Substitutions in a minibinder against a DinB-like domain-containing protein

The target, from unclassified Armatimonadota and possibly one domain of a larger protein: MTDLEFVFDGWQGYHSSIVSALAPLTVEQFGFRLHPEMMSAGELAWHIADGRVIWFERIQAPGIEPLARELRDRHQRAPRVFNAAELCNWLERTWQMVKATLSQWTVEDLRVTYTHNYQGANLAVSRQWTIWRIMAHDIHHGGQLSELLAAQDIFPHGLTWLGGHLTEPKKIP

The starting binder, 76 residues long: MTNKEWLIEYLERIVEGDEDVVDELFDGVIDFYFEPLDSGKPSGLADDVMGFIYAAEDFEDLREKAREILELLRSR

Modelled complex:
Amino acid sequence: MTDLEFVFDGWQGYHSSIVSALAPLTVEQFGFRLHPEMMSAGELAWHIADGRVIWFERIQAPGIEPLARELRDRHQRAPRVFNAAELCNWLERTWQMVKATLSQWTVEDLRVTYTHNYQGANLAVSRQWTIWRIMAHDIHHGGQLSELLAAQDIFPHGLTWLGGHLTEPKKIP
Amino acid sequence: MTNKEWLIEYLERIVEGDEDVVDELFDGVIDFYFEPLDSGKPSGLADDVMGFIYAAEDFEDLREKAREILELLRSR
Repeated sequence: MTDLEFVFDGWQGYHSSIVSALAPLTVEQFGFRLHPEMMSAGELAWHIADGRVIWFERIQAPGIEPLARELRDRHQRAPRVFNAAELCNWLERTWQMVKATLSQWTVEDLRVTYTHNYQGANLAVSRQWTIWRIMAHDIHHGGQLSELLAAQDIFPHGLTWLGGHLTEPKKIP
Repeated sequence: MTNKEWLIEYLERIVEGDEDVVDELFDGVIDFYFEPLDSGKPSGLADDVMGFIYAAEDFEDLREKAREILELLRSR
């Protein structure tokens, strides 16, 4: 286990809870939204995975280039069709890119910065802060997804109760 | 300045052929992942607009996408 794999331990389990929650959903359940102007469950789930790709491209994560190309190609075409198999596959593949990054990079790699322009100002951003924000992004939207499912009387164990990703506490003698 | 006002300004420059602002535009639109397009309510529109721009294949494609988005934003 690398230092980064240790520091981010639990993220894999949260990712798996999202995938498990989505796998049995119907097209109608993916289309559910609390408000006409807000994202549906399907839109939110795609947003989670796409966010991993967009921002891990900025930090030049290992294995990012094919995923970024695929994301661009999909946005050139007609509106996205939501189905469980395609969405779960995309979530898993983007997760494998995140996992590969955590297994290959060191703390020193996370200290690397890049320039990001915000409304005319050049700002220095670290890989560390970017990765942290994407983990927070997963969790933030995972919580919103849980509520969208709860409004439909759907309570996937790992996502609703945070019980699907316990790596601790461990039984001791 | 709202992200919507900022976006309109930059897309107008793109439509006029200003290639020098492309990098700033791309940086700015991916921030919409964490910020609303206008002051107010969260919406899928910001995400859709960001994805549409992000997918541009070259500058001429970006100019065409910019025209489409400007028409959308101004009709509201």

The site spans a helical face of the target (His47, Ile54, Trp55, Arg58, His137), a strand (His116 to Tyr118) and neighboring loops. The binder's second helix sets Ile30, Tyr33 and Phe34 against the helical face, and Asp27 and Asp31 along the strand. Its first helix reaches target Gln119, while its third extends from target Met39 toward Gln76. All structures and binding effects here are computed, with none measured.

The first mutant, Glu24Gln + Asp27Glu + Gly51Val, is predicted to weaken binding greatly. In the starting design, binder Glu24 rests against target Asn117, and Asp27 forms a salt bridge with target Arg58 and a hydrogen bond to the Asn117 backbone. Binder Gly51, in the third helix, only grazes target His75. The mutant cannot be placed reliably on the target, so its contacts cannot say which substitution does the damage.

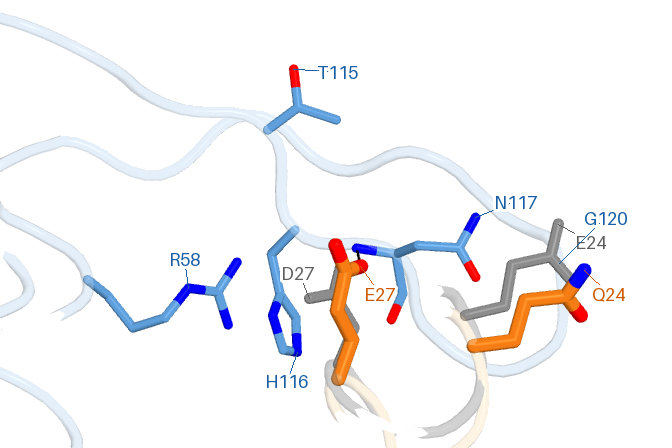
Asp27Glu and Glu24Gln, with old side chains in gray, new ones in orange, and target residues including Arg58, His116 and Asn117 in blue. Throughout, dashed lines are the polar contacts of just the one model drawn; the text goes by what most predictions agree on, which may be fewer bonds.

With Tyr33Lys + Glu35Trp + Lys65Ile, computed binding also goes far down. Binder Tyr33 originally covers the target around His47 and Ile54, Glu35 hydrogen-bonds to target Tyr118, and Lys65, in the fourth helix, to target Gln76. Giving up a broad ring and polar partners together is plausibly costly, but again no dependable pose emerges. The starting design stays.

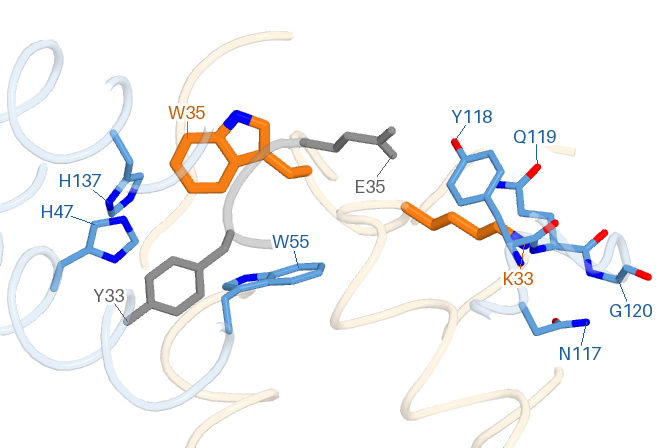
Tyr33Lys and Glu35Trp, overlaid on the earlier pose, with target His47, Trp55, Tyr118 and His137.

Predicted affinity rises with Glu24Ala + Asp47Asn + Glu57Tyr, which becomes the best design so far and the base for the next mutant. Binder Ala24 still touches target Asn117, and Asn47, in the third helix, keeps the aspartate's contacts with target Met39 and His47. In a binder loop, Tyr57 gives up the glutamate's contact with target Gln76. These contacts do not explain the gain, though shedding three negative charges may help.

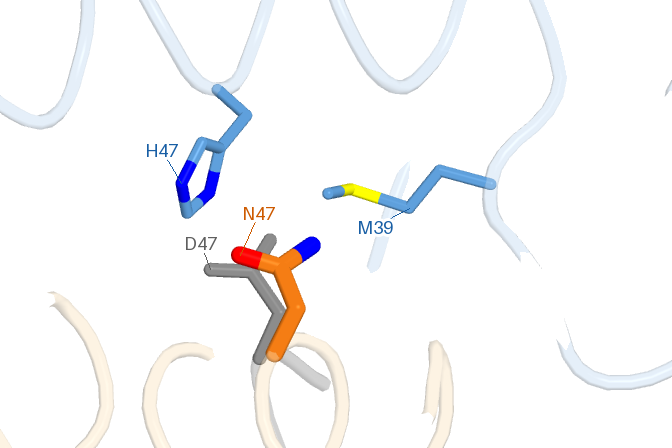
Asp47Asn beside target Met39 and His47.

Ile53Leu is inferior by the score and is dropped. Neither side chain at this third-helix position makes lasting contact with the target. Binder Tyr33 loses a hydrogen bond to the backbone of target Gly51, so the effect may travel through the binder's own packing.

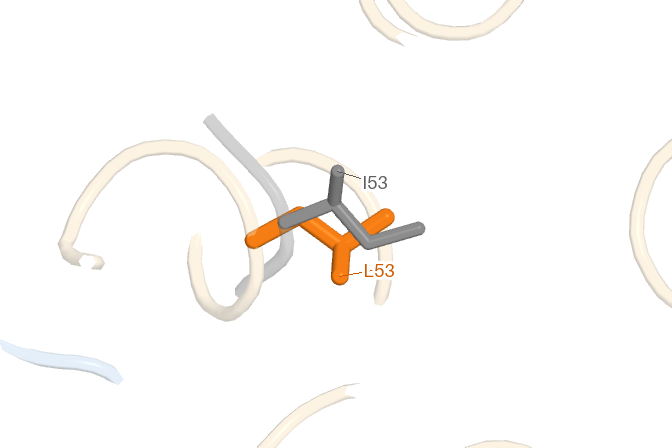
Ile53Leu, with no target residue near enough to draw.

Ala24Ile + Ile30Leu + Gly44Ala leaves computed binding about level and is not kept. Binder Ile24 still meets target Asn117. Leu30 holds target Ile54, Trp55 and Arg58 but loses His116, while Ala44, in the third helix, adds packing against target Met38 and Met39. Elsewhere, binder Asp31 regains target Tyr118 and binder Trp6 leaves target Gln119. Gains and losses may simply cancel.

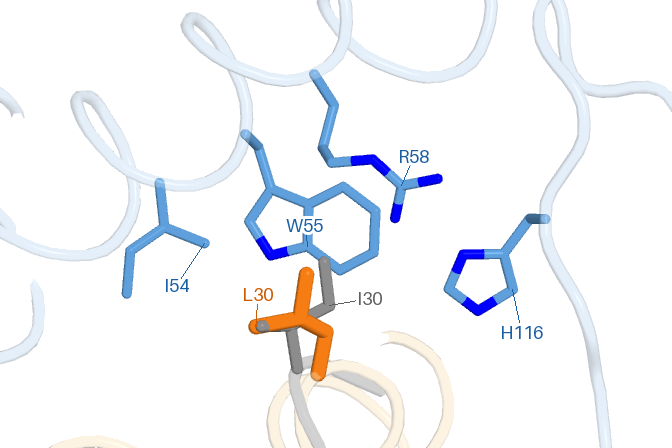
Ile30Leu among target Ile54, Trp55, Arg58 and His116.

Pro36Tyr is predicted to strengthen binding and is carried forward. Neither residue steadily touches the target, but the pose shifts. Binder Trp6 now lies against target Gly120, and binder Tyr10 hydrogen-bonds to target Asn117 and the Gly120 backbone, while some contacts with target His116 and Gly51 go. Proline lacks the amide hydrogen used in helical hydrogen bonding, so replacing it probably lets the second helix settle differently.

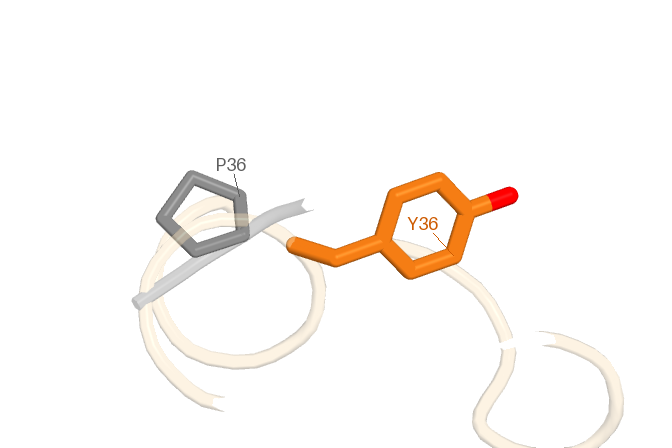
Pro36Tyr, with the old binder overlaid on the new pose and no target residue close enough to show.

When Asp27Glu is made alone, predicted affinity falls sharply, so aspartate stays. The glutamate keeps the salt bridge to target Arg58 and hydrogen-bonds to target His116, but loses both packing and the backbone hydrogen bond at target Asn117. Binder Ile30 also comes off target Trp55, and new contacts elsewhere do not compensate. Since the charge is unchanged, length is the likely issue: aspartate seems sized to reach the arginine and the strand backbone at once.

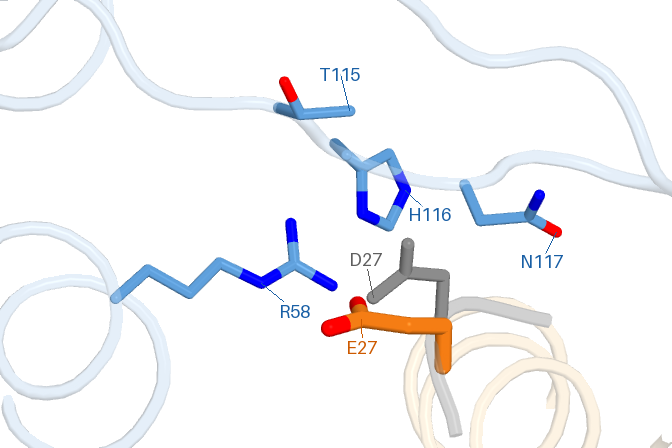
Asp27Glu with target Arg58, Thr115, His116 and Asn117.

Tyr33Arg + Phe34Tyr + Pro42Tyr is far inferior by the score and is discarded. Binder Tyr33 lies against target His47 and Ile54, whereas Arg33 only hydrogen-bonds to the backbone of target Gln76. Binder Phe34 nestles among target His47, Gly51, Ile54, Trp55 and His137, of which Tyr34 retains just His47 and Trp55. The loop residue Tyr42 finds new partners, including target Met39 and Arg77, but binder Asp38 loses hydrogen bonds to target His47 and His137. Disruption at the center probably outweighs gains at the edge, though no single substitution can be blamed.

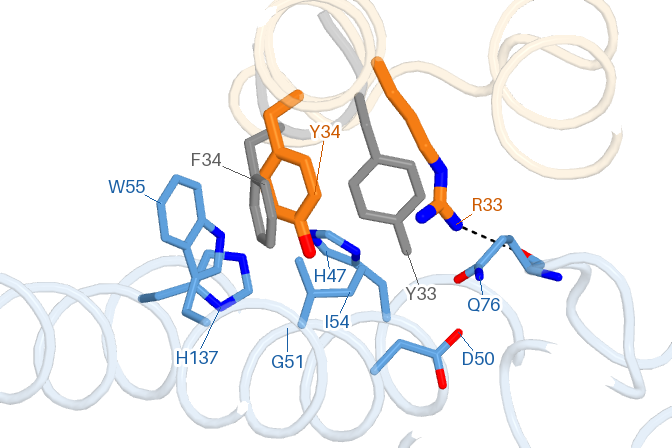
Phe34Tyr and Tyr33Arg with target His47, Ile54, Trp55, Gln76 and His137.

Computed binding goes down with Gly51Tyr, and glycine is retained. The glycine only brushes target His75 and Gln76, while the tyrosine hydrogen-bonds to target Trp46, Asp50 and Arg74 and leans on Leu71. However, binder Tyr33 and Asn47 lose contacts with target Gln76, and binder Asp38 its packing against target His141. Making room for the ring may disturb the rest of the interface.

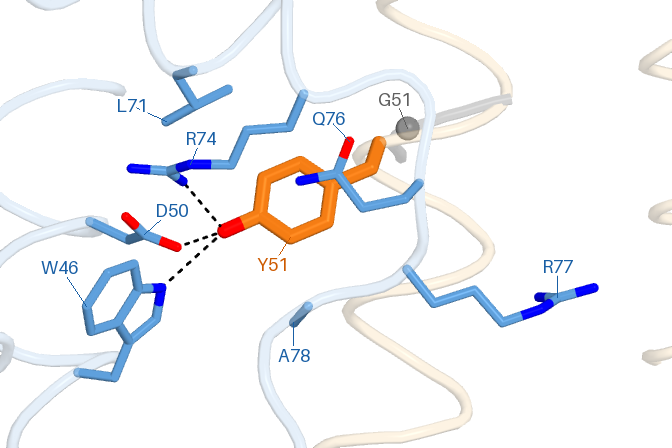
Gly51Tyr with target Trp46, Asp50, Leu71 and Arg74.

Asn47Val is predicted to weaken binding and is set aside. Valine keeps the asparagine's contact with target Gln76 and adds Arg77, but binder Tyr33 loses its hold on target His47. That loss, or the poor fit of a beta-branched residue in a helix, could account for the drop.

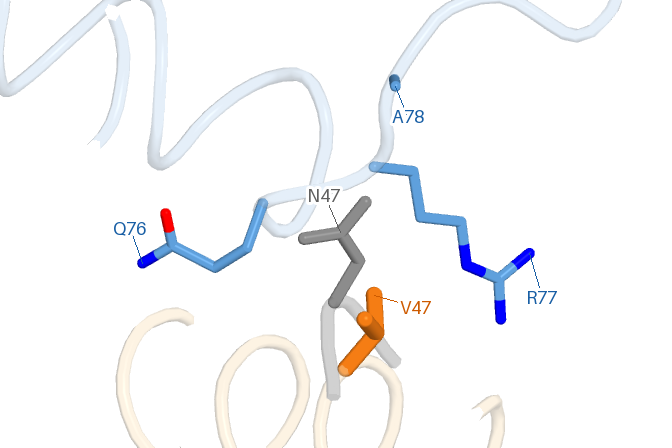
Asn47Val near target Gln76, Arg77 and Ala78.

Lys4Arg + Tyr10Trp, both in the first helix, is superior by the score and becomes the best design so far. Position 4 has no lasting target contact either way. Binder Trp10 gives up the tyrosine's hydrogen bonds to target Asn117 and Gly120 and only skims those residues. Meanwhile, binder Trp6 gains a hydrogen bond to the backbone of target Gln119, and binder Ser43 bonds to that of target Glu37. A better seat on these loops may outweigh the losses, but neither substitution is tested alone.

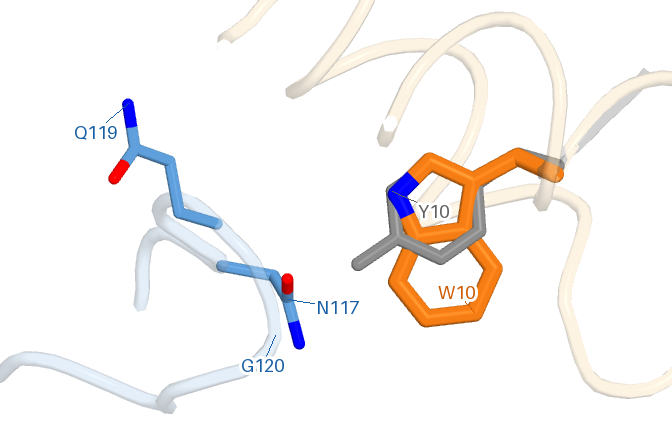
Tyr10Trp beside target Asn117, Gln119 and Gly120.

Predicted affinity is essentially unchanged by Asp31Asn, which is not adopted. Both side chains hydrogen-bond to target His116 and rest against Tyr118, and asparagine adds a bond to the target's Asn117 backbone. This position appears to need a hydrogen-bonding group more than a charge.

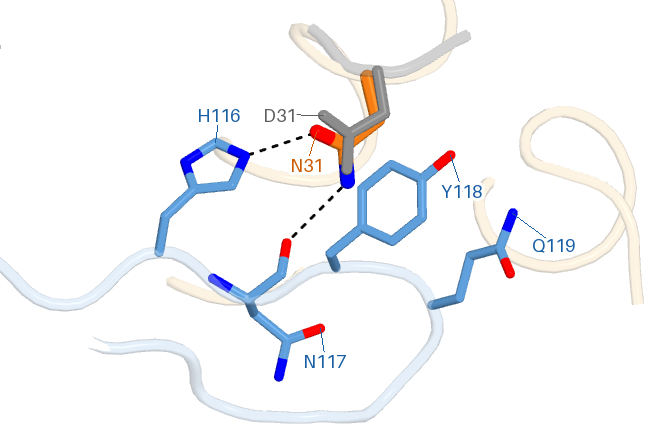
Asp31Asn along target His116, Asn117, Tyr118 and Gln119.

With Asn47Phe, computed binding goes up, and the substitution is kept. By now binder Asn47 makes only glancing contact with target Arg77. The phenylalanine instead lies against target Met39 and Glu43, and binder Ser43 also closes onto Met39. Aromatic rings pair well with methionine, and this one seems to reach a surface that the smaller valine missed in its earlier background.

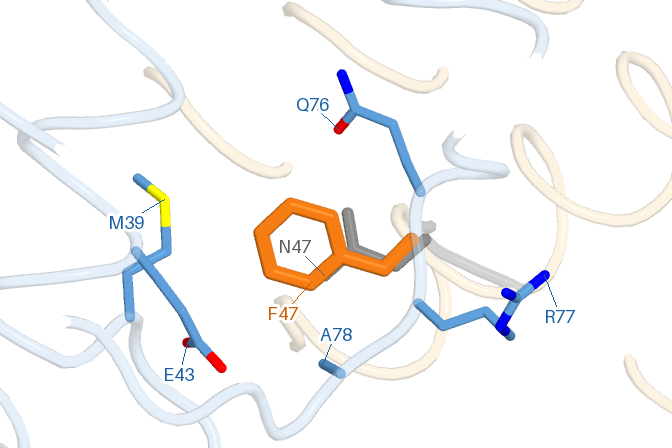
Asn47Phe with target Met39, Glu43, Gln76 and Arg77.

Leu37Ile makes predicted affinity fall steeply, so leucine stays. Both isomers touch target Met39 and His47 from the second helix. Nearby, though, binder Asp38 loses a backbone hydrogen bond to target Gln144, Ser43 comes off target Met39, and Phe47 off target Glu43. Branching closer to the backbone may shift this end of the helix, although the contacts only partly explain so large a drop.

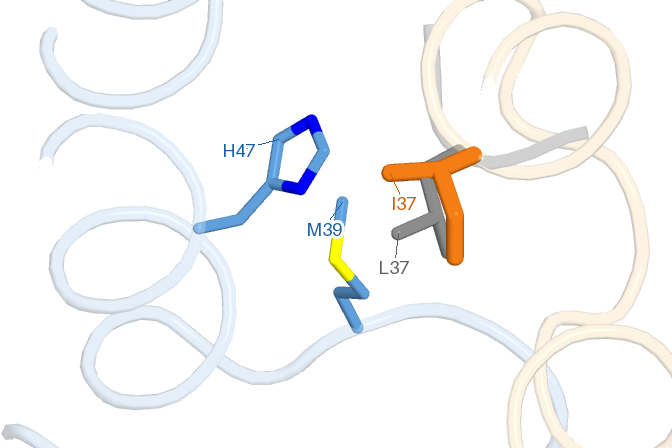
Leu37Ile against target Met39 and His47.

Tyr33Ile + Leu37Tyr is predicted to weaken binding severely and is rejected. Binder Ile33 loses the tyrosine's contact with target His47 and finds no steady replacement. Tyr37 still meets target Met39 and His47, but binder Ser43 loses its hydrogen bonds to target Glu37. The missing ring at 33, the added bulk at 37, or both could be responsible.

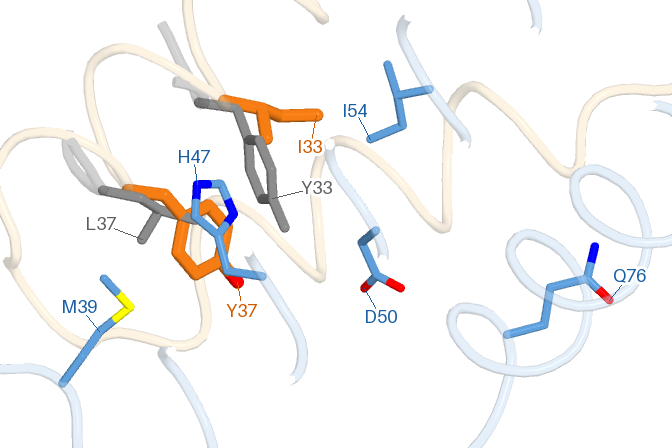
Leu37Tyr and Tyr33Ile with target Met39, His47, Asp50 and Ile54.

The best design overall carries Lys4Arg + Tyr10Trp + Glu24Ala + Pro36Tyr + Asp47Phe + Glu57Tyr. It is far superior to the start by the score, and its interface is modelled with confidence. Its sequence: MTNREWLIEWLERIVEGDEDVVDALFDGVIDFYFEYLDSGKPSGLAFDVMGFIYAAYDFEDLREKAREILELLRSR

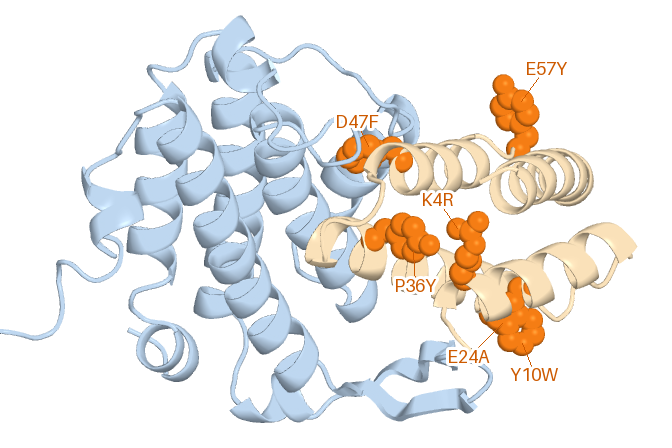
The whole final complex, with the target pale blue, the binder pale orange, and side chains that differ from the start as orange spheres.

Against this target, the predictions favor an interface carried by the binder's second helix, with tyrosine preferred to proline at 36. Hydrophobic Ile30 and Phe34 cover target Ile54 and Trp55, Tyr33 and Leu37 meet target His47, and Asp38 hydrogen-bonds to target His47, His137 and His141. Binder position 27 calls for the short acid aspartate, linking target Arg58 to the strand, while 31 accepts aspartate or asparagine. On the flanks, the predictions favor phenylalanine at binder 47 against target Met39 and, less certainly, tryptophans at 6 and 10 by target Gly120.

They disfavor glutamate at binder 27, isoleucine at 37, valine at 47, bulk at 51 and leucine at 53. Every mutant replacing binder Tyr33 also fares much worse, though always alongside other substitutions. Even a conservative swap can be costly here, and extra contacts at one position do not ensure higher predicted affinity when others are lost.